# Reading an antibody interface on a MoaD/ThiS family protein

We start with an antibody Fv, a heavy and a light variable domain, lying across a helix and the neighbouring loops of a small target. That target is a MoaD/ThiS family protein from Nitrososphaerota. Every structure and every verdict on binding you will meet here comes from computation rather than experiment.

The target sequence: MITLKLLGSIKKYCGKESIIVHEKEIMISSIFSILYQNMSNSKHIDTENLLILINGVDLSISGNGKKIKSGDIVTIANLVHGG

The starting design: VH: DVQLQESGPSLVKPSQTLSLTCSVTGDRNTGRFKSWIRKFPGNRLEYMGYVLSTGGKDYNPSLKSRISITRDTSKNQYYLDLNSVTTEDTATYYCANWFLPYWGQGTLVTVSA VL: DIVLTQSPATLSVTPGNSVSLSCRASQSVSGPLHWYQQKSHESPRLLIKYASYLNSGIPSRFSGSGSGTDFTLSINSVETEDFGMYFCQQDYTEWDTFGGGTKLEIK

This is the structural model for those sequences.
């Protein structure tokens, strides 16, 4: 199972702290499809302003590329803007 | 605000290496994925591969023996090298940001003797 | 790889009329199916994301529907600025694939 941990405004928009995905493997794009299914149509996810961690490591550093596998914990939050 | 601009030669001879540069400006937190996509005559689009800011990369299996995608983070530039080109590699080449909300203008590369 | 087949290849329409463009996938796509517009000499523009979600700044005359293998882009009351190429794209699998496109042209 894949666990999506939702923080901050993402948690608020989806009304959930976590979502369990019952798949062996998905692409990261499927996570955004799942998030949109759990949000009102008036909300948008700006992927340029997201923190995405795979098992505590930023997606761009983790080496996973696009893939999320069973056992992974994916953390998703909006970044706090400094400027 | 993110802008991507492709550059490189517009004409390449068969059997040579096609080399293109993507220059990125206006990035705030973007070093995640940069992708190369090409559009053939007749409007068929092909996803070629991607690179992460950390150098992690993966390539479309149809191209994997001929393609290299690299980056220079100090210049915020991303590179495409396609070896052993033929006339069938004639296309408009785009670099694109993560999840394809931002595309460069594209650059036409013609492969011809 | 998932093959996306768009139909028709060319669609001629008088401005003010409504149209529907088809994208059919060779295998089921569970959500990540997107629609782009590309006008001559321009970059592709994202219209619809995740089958049915309108991208920010896109006019409400555009809508997307469908699931599984059959997806539709609808344009209500086509305007002259809408003529150009339309592509579907999936990123459900590791390797993104694109449809062959539909050219929307003035009748």
């Amino acid at each position: 199972m894949i666990t999506l941990k939702l923080l901050g405004s993402i948690k608020k928009y989806c009304g959930k702290e976590s979502i369990i995905v019952h798949e062996k493997e998905i692409m990261i794009s499927s996570i955004f499809s799942i998030l949109y299914q759990n949000m009102s149509n008036s909300k948008h996810i700006d992927t340029e302003n997201l923190l995405i961690l795979i098992n505590g490591v930023d997606l761009s550093i983790s080496g996973n590329g696009k893939k999320i596998k069973s056992g992974d914990i994916v953390t998703i939050a909006n970044l706090v803007h400094g400027g | 605000d993110v802008q991507l601009q492709e550059s490189g030669p517009s004409l390449v001879k068969p059997s040579q290496t096609l080399s293109l540069t993507c220059s990125v400006t206006g990035d705030r937190n973007t070093g995640r994925f940069k992708s190369w996509i090409r559009k053939f005559p007749g409007n068929r689009l092909e996803y070629m591969g991607y690179v992460l800011s950390t150098g992690g990369k993966d390539y479309n299996p149809s191209l994997k023996s001929r393609i290299s995608i690299t980056r220079d983070t100090s210049k915020n530039q991303y590179y495409l090298d396609l070896n052993s080109v033929t006339t069938e590699d004639t296309a408009t080449y785009y670099c694109a940001n993560w999840f394809l909300p931002y595309w460069g203008q594209g650059t036409l590369v013609t492969v011809s003797a | 790889d998932i093959v996306l087949t768009q139909s028709p290849a060319t669609l001629s329409v008088t401005p003010g009329n409504s149209v529907s463009l088809s994208c059919r996938a060779s295998q089921s796509v569970s959500g990540p199916l997107h629609w782009y517009q590309q006008k001559s000499h321009e970059s592709p523009r994202l219209l619809i994301k995740y089958a049915s979600y309108l991208n920010s700044g896109i006019p409400s005359r555009f809508s997307g529907s469908g699931s599984g293998t059959d997806f539709t882009l609808s344009i209500n009351s086509v305007e002259t600025e809408d003529f150009g190429m339309y592509f579907c794209q999936q990123d459900y699998t590791e390797w993104d694939t694109f449809g062959g496109g539909t050219k929307l042209e003035i009748k």

We number residues sequentially along each chain, without a standard antibody scheme.

Let's get our bearings. Light-chain P32, Y50 and Y53 lie along the target helix that carries S29, F32, S33 and Y36. Heavy-chain W98 and F99, in CDR-H3, settle against a hydrophobic patch that includes target I28, F32, I52 and L59, while heavy-chain N97 hydrogen-bonds to target E48. CDR-H2 meets the target loop running from S60 to K66, and light-chain D96 and E94 form salt bridges with target K66 and K67, respectively.

Each variant is built on the best design so far, which we call the parent.

## 1. Heavy-chain R32G

Relative to the parent, heavy-chain R32G makes the predicted interaction with the target weaker. The arginine reaches out of CDR-H1 to hydrogen-bond with the backbone of target L50, whereas glycine only grazes target S60.

Other contacts go too: the hydrogen bonds of heavy-chain T54 and N97, and the packing of heavy-chain W98 on target F32. That suggests the arginine helps seat the neighbouring loops. We keep the parent.

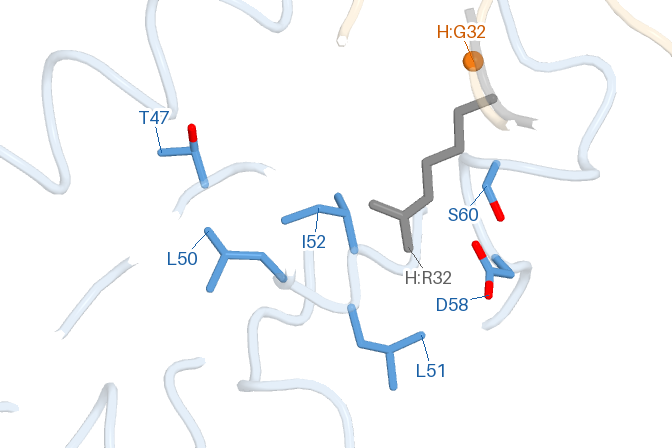
Heavy-chain R32G near target T47, L50, I52 and S60, with the old side chain in gray, the new one in orange and target residues in blue. Only one of the repeated predictions is pictured each time, with dashes for its possible hydrogen bonds; the text goes by what most predictions agree on, which may be fewer bonds.

## 2. Light-chain Y50E

Against the parent, light-chain Y50E likely loses on predicted binding, and by a wide margin. This CDR-L2 tyrosine rests on target F32, S33 and Y36. With glutamate, the binder cannot be placed reliably, so we have no new contacts to read. Plausibly, a carboxylate is a poor substitute for a ring on such an aromatic surface. The tyrosine stays.

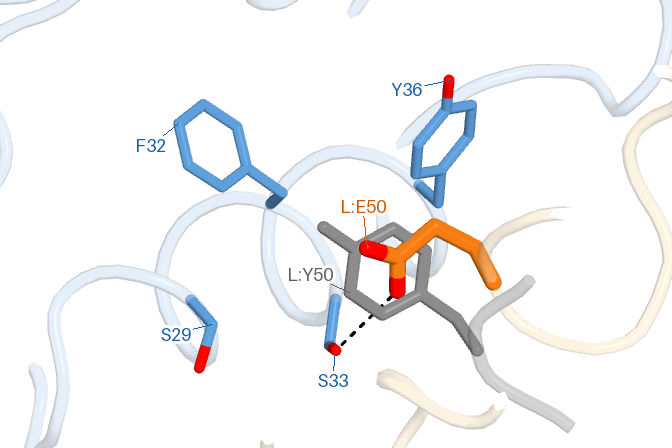
Light-chain Y50E beside target S29, F32, S33 and Y36.

## 3. Light-chain Y50L

Carrying light-chain Y50L, the binder is predicted to be impaired in binding compared with the parent. Leucine still lies against target F32 and Y36, but it gives up S33, and heavy-chain N97 loses its hydrogen bond to target E48. So a hydrophobic side chain seems to do only part of the job, perhaps because a broad ring fits the helix better. Again we keep tyrosine.

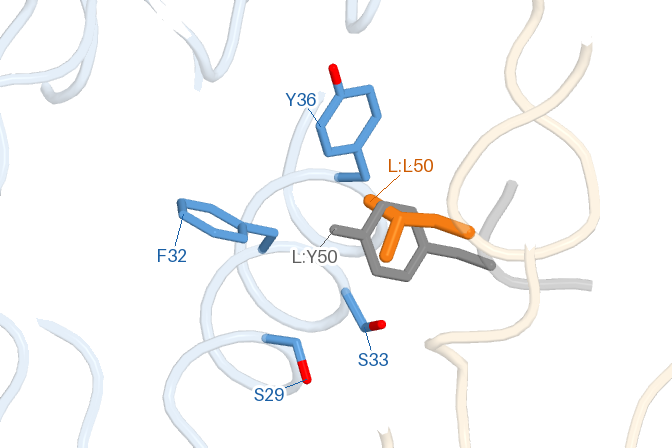
Light-chain Y50L with target S29, F32, S33 and Y36.

## 4. Heavy-chain S53G

Heavy-chain S53G makes the modelled interaction stronger than the parent's. Notice how little happens at the position itself: the CDR-H2 serine only brushes target S60, and glycine makes no consistent contact.

The gains appear elsewhere. The backbone of heavy-chain R28 now hydrogen-bonds to target E48, and heavy-chain Y47, in the framework, hydrogen-bonds to target K66. Glycine allows backbone angles that other residues resist, so it may let the heavy chain settle more comfortably. This variant becomes the parent.

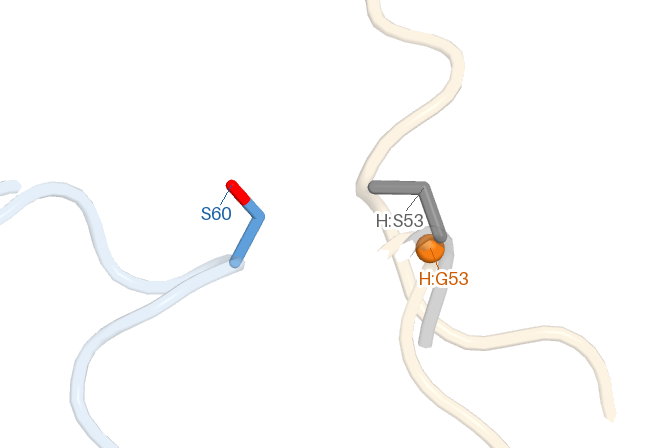
Heavy-chain S53G next to target S60.

## 5. Heavy-chain G31Q and W98H, light-chain T93Y

Together, heavy-chain G31Q and W98H and light-chain T93Y likely lose heavily to the parent on predicted binding. In the parent, heavy-chain G31 and light-chain T93 just skim target S60 and M27, respectively, while heavy-chain W98 presses against target I52 and L59. The variant has no dependable binding geometry.

You might suspect histidine, which is smaller and more polar than tryptophan, but the other mutations add bulk and could also be responsible. We take none of them forward.

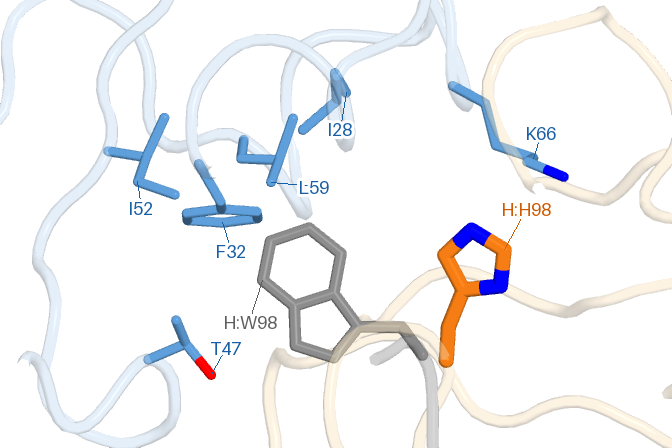
Heavy-chain W98H among target I28, F32, T47, I52, L59 and K66.

## 6. Heavy-chain L52D, light-chain Y53N and D91W

With heavy-chain L52D and light-chain Y53N and D91W, the binder's predicted binding is severely impaired next to the parent's. Its position on the target becomes uncertain.

Consider what is being replaced. Heavy-chain L52 leans on target S60. Light-chain Y53 lies against target Y36 and hydrogen-bonds to its backbone, and light-chain D91 hydrogen-bonds to target S29. Losing a ring at one end of the helix and adding a bulky one at the other could be disruptive, but we cannot divide the blame among these mutations. The parent stands.

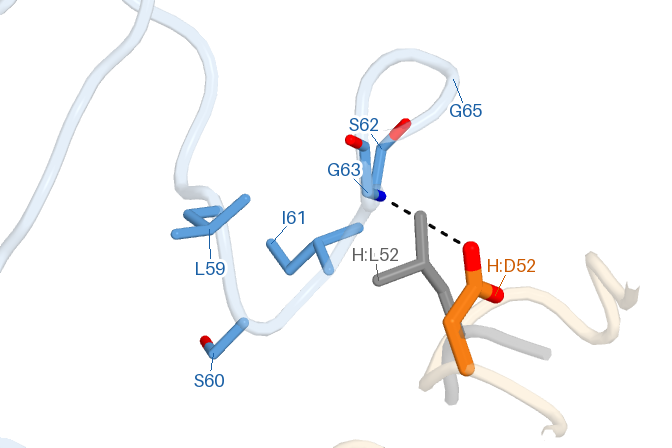
Heavy-chain L52D beside target L59, S60, I61, G63 and G65.

## 7. Heavy-chain R32G

On the parent that now carries S53G, heavy-chain R32G makes the predicted interaction much weaker. Here the arginine hydrogen-bonds to the backbone of target T47 and L50, and glycine holds on to nothing.

Heavy-chain W98 picks up packing on target K66, but heavy-chain V2 leaves target E48, and the hydrogen bonds that arrived with S53G vanish. In both backgrounds, then, the arginine appears to anchor more than its own corner. We retain it.

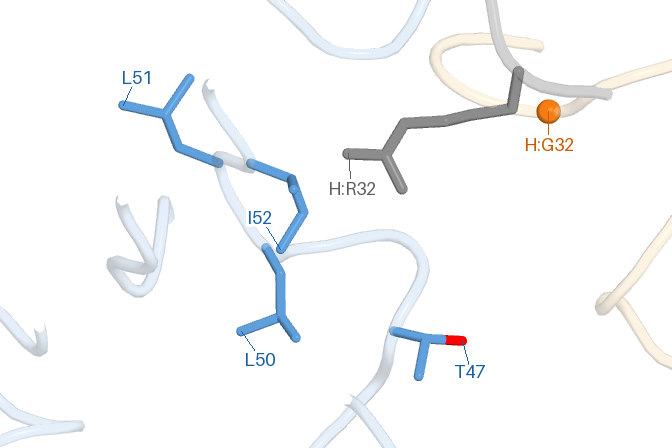
Heavy-chain R32G facing target T47, L50, L51 and I52.

## 8. Heavy-chain T54G

Against the parent, heavy-chain T54G likely wins on predicted binding. The threonine packs against target I61. Glycine gives that up and forms a hydrogen bond from backbone to backbone with target S60.

Removing the branched side chain probably lets CDR-H2 approach the target loop with its main chain. We carry T54G forward, giving the parent adjacent glycines at heavy-chain positions 53 and 54.

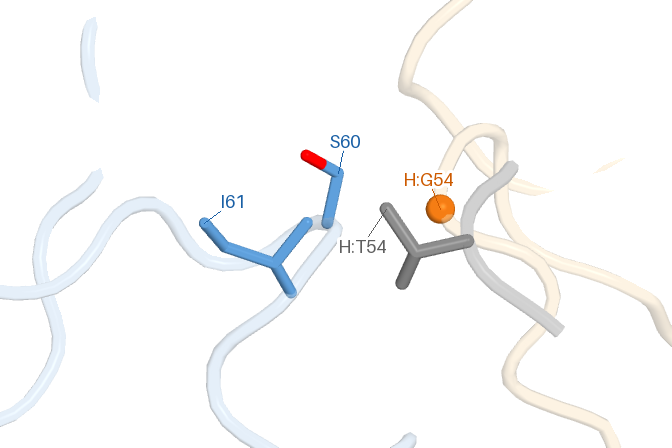
Heavy-chain T54G alongside target S60 and I61.

## 9. Heavy-chain Y50S

Carrying heavy-chain Y50S, the binder is expected to bind far less well than the parent. This tyrosine covers target G65 and K66 and hydrogen-bonds to the K66 backbone. Serine hardly reaches the lysine.

Heavy-chain N29, R32 and L52 gain contacts, while heavy-chain R28 loses a salt bridge with target D46. The gains apparently cannot replace a ring lying over the target's glycine and the lysine's hydrocarbon stem. The mutation is dropped.

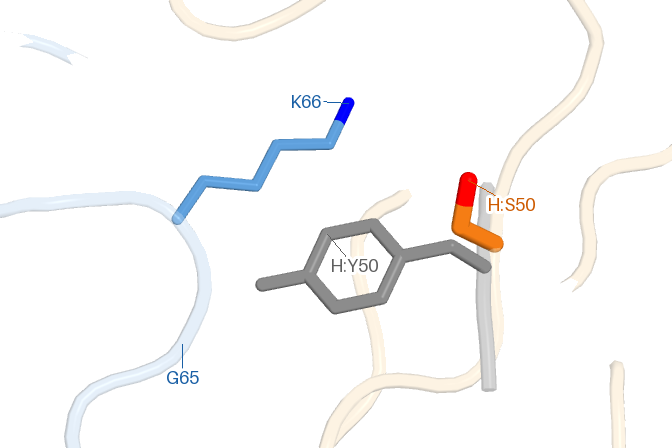
Heavy-chain Y50S at target G65 and K66.

## 10. Heavy-chain N97Q

Relative to the parent, heavy-chain N97Q weakens the computed interaction. Yet glutamine hydrogen-bonds to target E48 just as asparagine does, and heavy-chain R32 even gains a bond to the target T47 backbone. The contacts don't explain this result. The longer side chain may simply fit less easily, and we stay with asparagine.

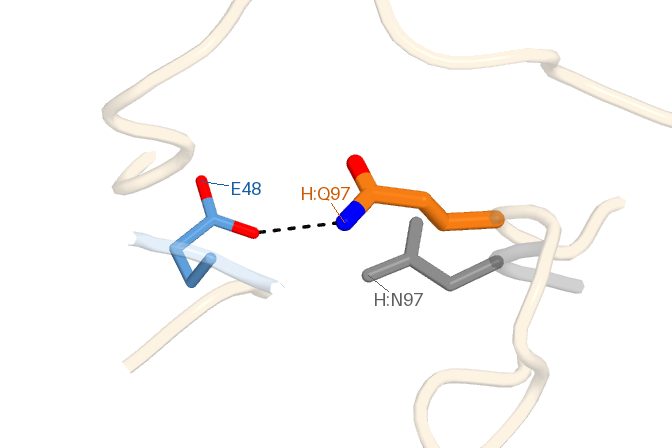
Heavy-chain N97Q opposite target E48.

## 11. Heavy-chain L52D and P101T, light-chain P32N

Heavy-chain L52D and P101T, combined with light-chain P32N, likely beat the parent on predicted binding. Heavy-chain L52 has only glancing contacts by now, whereas aspartate packs against target G63 and hydrogen-bonds to the G65 backbone. Light-chain N32 trades proline's packing on target S29, S30 and S33 for a hydrogen bond to S30. Heavy-chain position 101 has no lasting target contact either way.

Around them, heavy-chain N29, R32 and W98 gain hydrogen bonds at target T47 and E48. Heavy-chain R28 loses its links to target D46 and E48, and light-chain D91 loses its backbone bond to target S29.

We can't credit any single mutation, so the whole set enters the new parent. Recall that L52D is also in variant 6: a mutation can be acceptable even when a combination containing it fares badly.

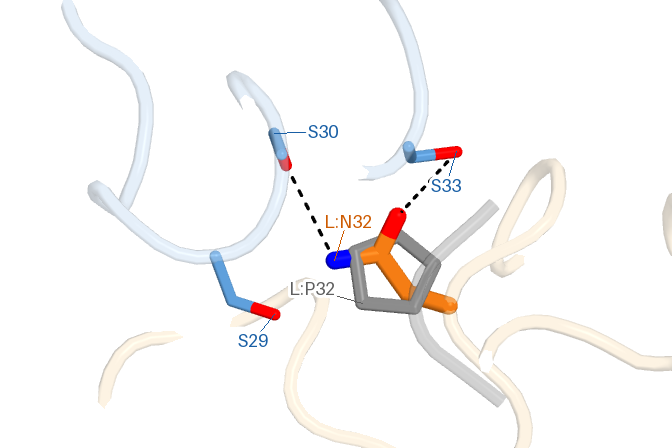
Light-chain P32N against target S29, S30 and S33.

## 12. Light-chain D96E

With light-chain D96E, predicted binding is essentially unchanged from the parent. Aspartate and glutamate each form a salt bridge with target K66, presumably because the flexible lysine can accommodate either length. With no clear gain, we keep aspartate.

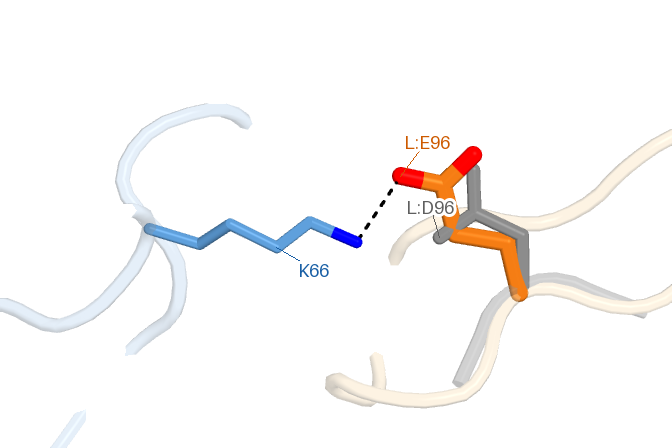
Light-chain D96E with target K66.

## 13. Heavy-chain Y50K

Heavy-chain Y50K makes the modelled interaction far weaker than the parent's. Lysine still touches target K66, but it loses the tyrosine's packing on G65 and brings positive charges close together.

Heavy-chain Y47 lets go of target K66, and heavy-chain D52 loses its bond to the G65 backbone, although heavy-chain R28, W98 and Y102 find new contacts. Taken with the serine variant, this suggests that the ring matters, with repulsion a possible extra cost here. Tyrosine remains.

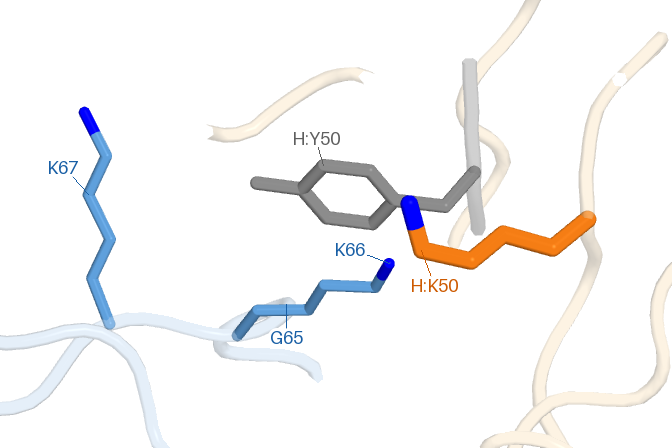
Heavy-chain Y50K near target G65, K66 and K67.

## 14. Light-chain S56E

Against the parent, light-chain S56E likely ties on predicted binding. The serine only skims target H44, and glutamate finds no regular partner. This position sits at the rim, where an added charge can probably point into solvent. We leave the parent as it is.

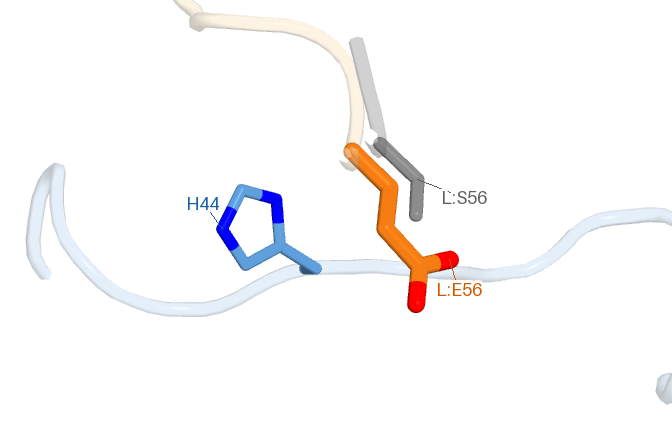
Light-chain S56E near target H44.

## 15. Heavy-chain D52S and G56S, light-chain Y50L

Carrying heavy-chain D52S and G56S and light-chain Y50L, the binder is greatly impaired in predicted binding relative to the parent. Heavy-chain S52 drops out of contact, while heavy-chain S56 takes over the packing on target G63 and the bond to the G65 backbone.

Light-chain L50 still covers target F32, S33 and Y36, but it lacks the hydrogen bonds that tyrosine makes to S29 in this parent. Light-chain N32 and the backbone of light-chain D91 gain bonds to that serine, as the D91 side chain loses its own. Heavy-chain Y47 also stops packing on target K66.

Y50L is unfavourable alone in variant 3, so it is a reasonable suspect, though this combination doesn't isolate it. We adopt none of these mutations.

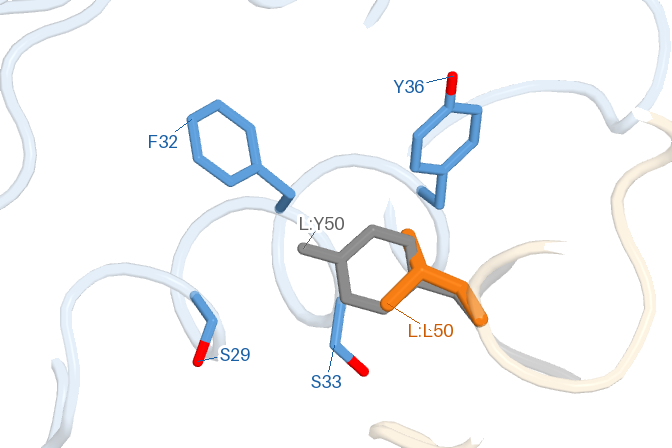
Light-chain Y50L over target S29, F32, S33 and Y36.

## 16. Heavy-chain N97T

Relative to the parent, heavy-chain N97T makes the predicted interaction weaker. Threonine keeps the hydrogen bond to target E48, and heavy-chain Y102 adds packing there, but heavy-chain R32 and W98 lose their contacts with target T47.

As with glutamine, preserving the bond is not enough. Asparagine's particular shape may be what suits this part of CDR-H3, so we keep it.

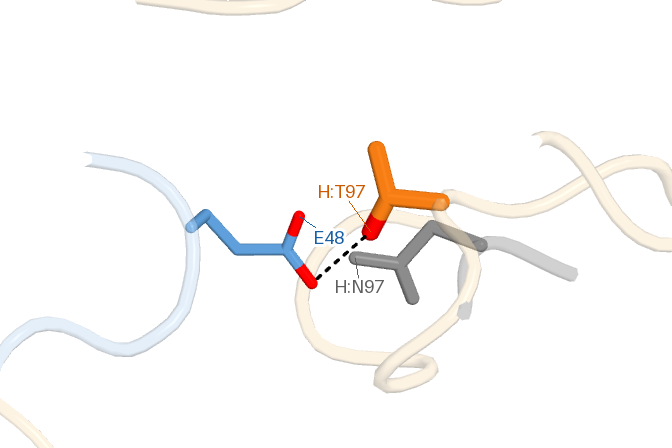
Heavy-chain N97T next to target E48.

## What this target wants from a binder

Our best design is variant 11, which carries heavy-chain L52D, S53G, T54G and P101T and light-chain P32N. It is predicted to bind far better than the starting design, with a confidently modelled interface.

Its sequence: VH: DVQLQESGPSLVKPSQTLSLTCSVTGDRNTGRFKSWIRKFPGNRLEYMGYVDGGGGKDYNPSLKSRISITRDTSKNQYYLDLNSVTTEDTATYYCANWFLTYWGQGTLVTVSA VL: DIVLTQSPATLSVTPGNSVSLSCRASQSVSGNLHWYQQKSHESPRLLIKYASYLNSGIPSRFSGSGSGTDFTLSINSVETEDFGMYFCQQDYTEWDTFGGGTKLEIK

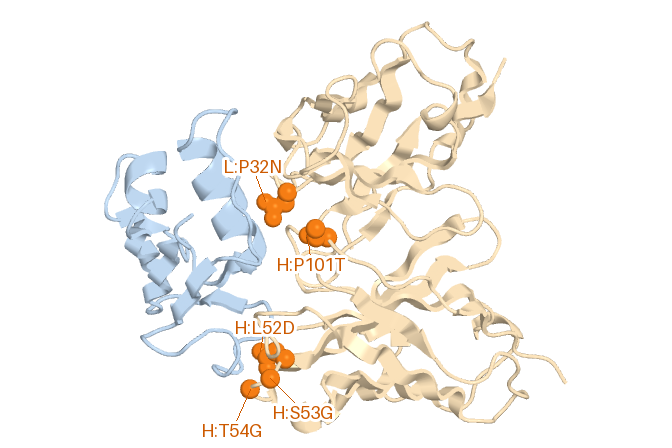
The whole final complex, with the target in pale blue, the binder in pale orange and the side chains that differ from the start as orange spheres.

So what do the predictions favor? First, tyrosine at position 50 of each chain: the light-chain ring on the target helix around F32 and Y36, and the heavy-chain ring over target G65 and K66. They also favor heavy-chain R32 reaching the backbone of target T47 and L50, and heavy-chain N97 facing target E48. Heavy-chain W98 and F99 cover the hydrophobic patch, and light-chain Y53 and D91 hold the helix, though none of these is tested alone.

Along the target loop from S60 to G65, the predictions favor glycine at heavy-chain positions 53 and 54. Polar residues at heavy-chain 52 and light-chain 32 are supported only as part of a set with heavy-chain P101T. Target K66 pairs about equally well with either acidic side chain at light-chain 96.

Finally, the predictions argue against stripping away the arginine, exchanging either position 50 ring for a smaller or charged side chain, or placing a positive charge beside target K66. And at heavy-chain 97, they caution against trusting a replacement just because it keeps the same hydrogen bond.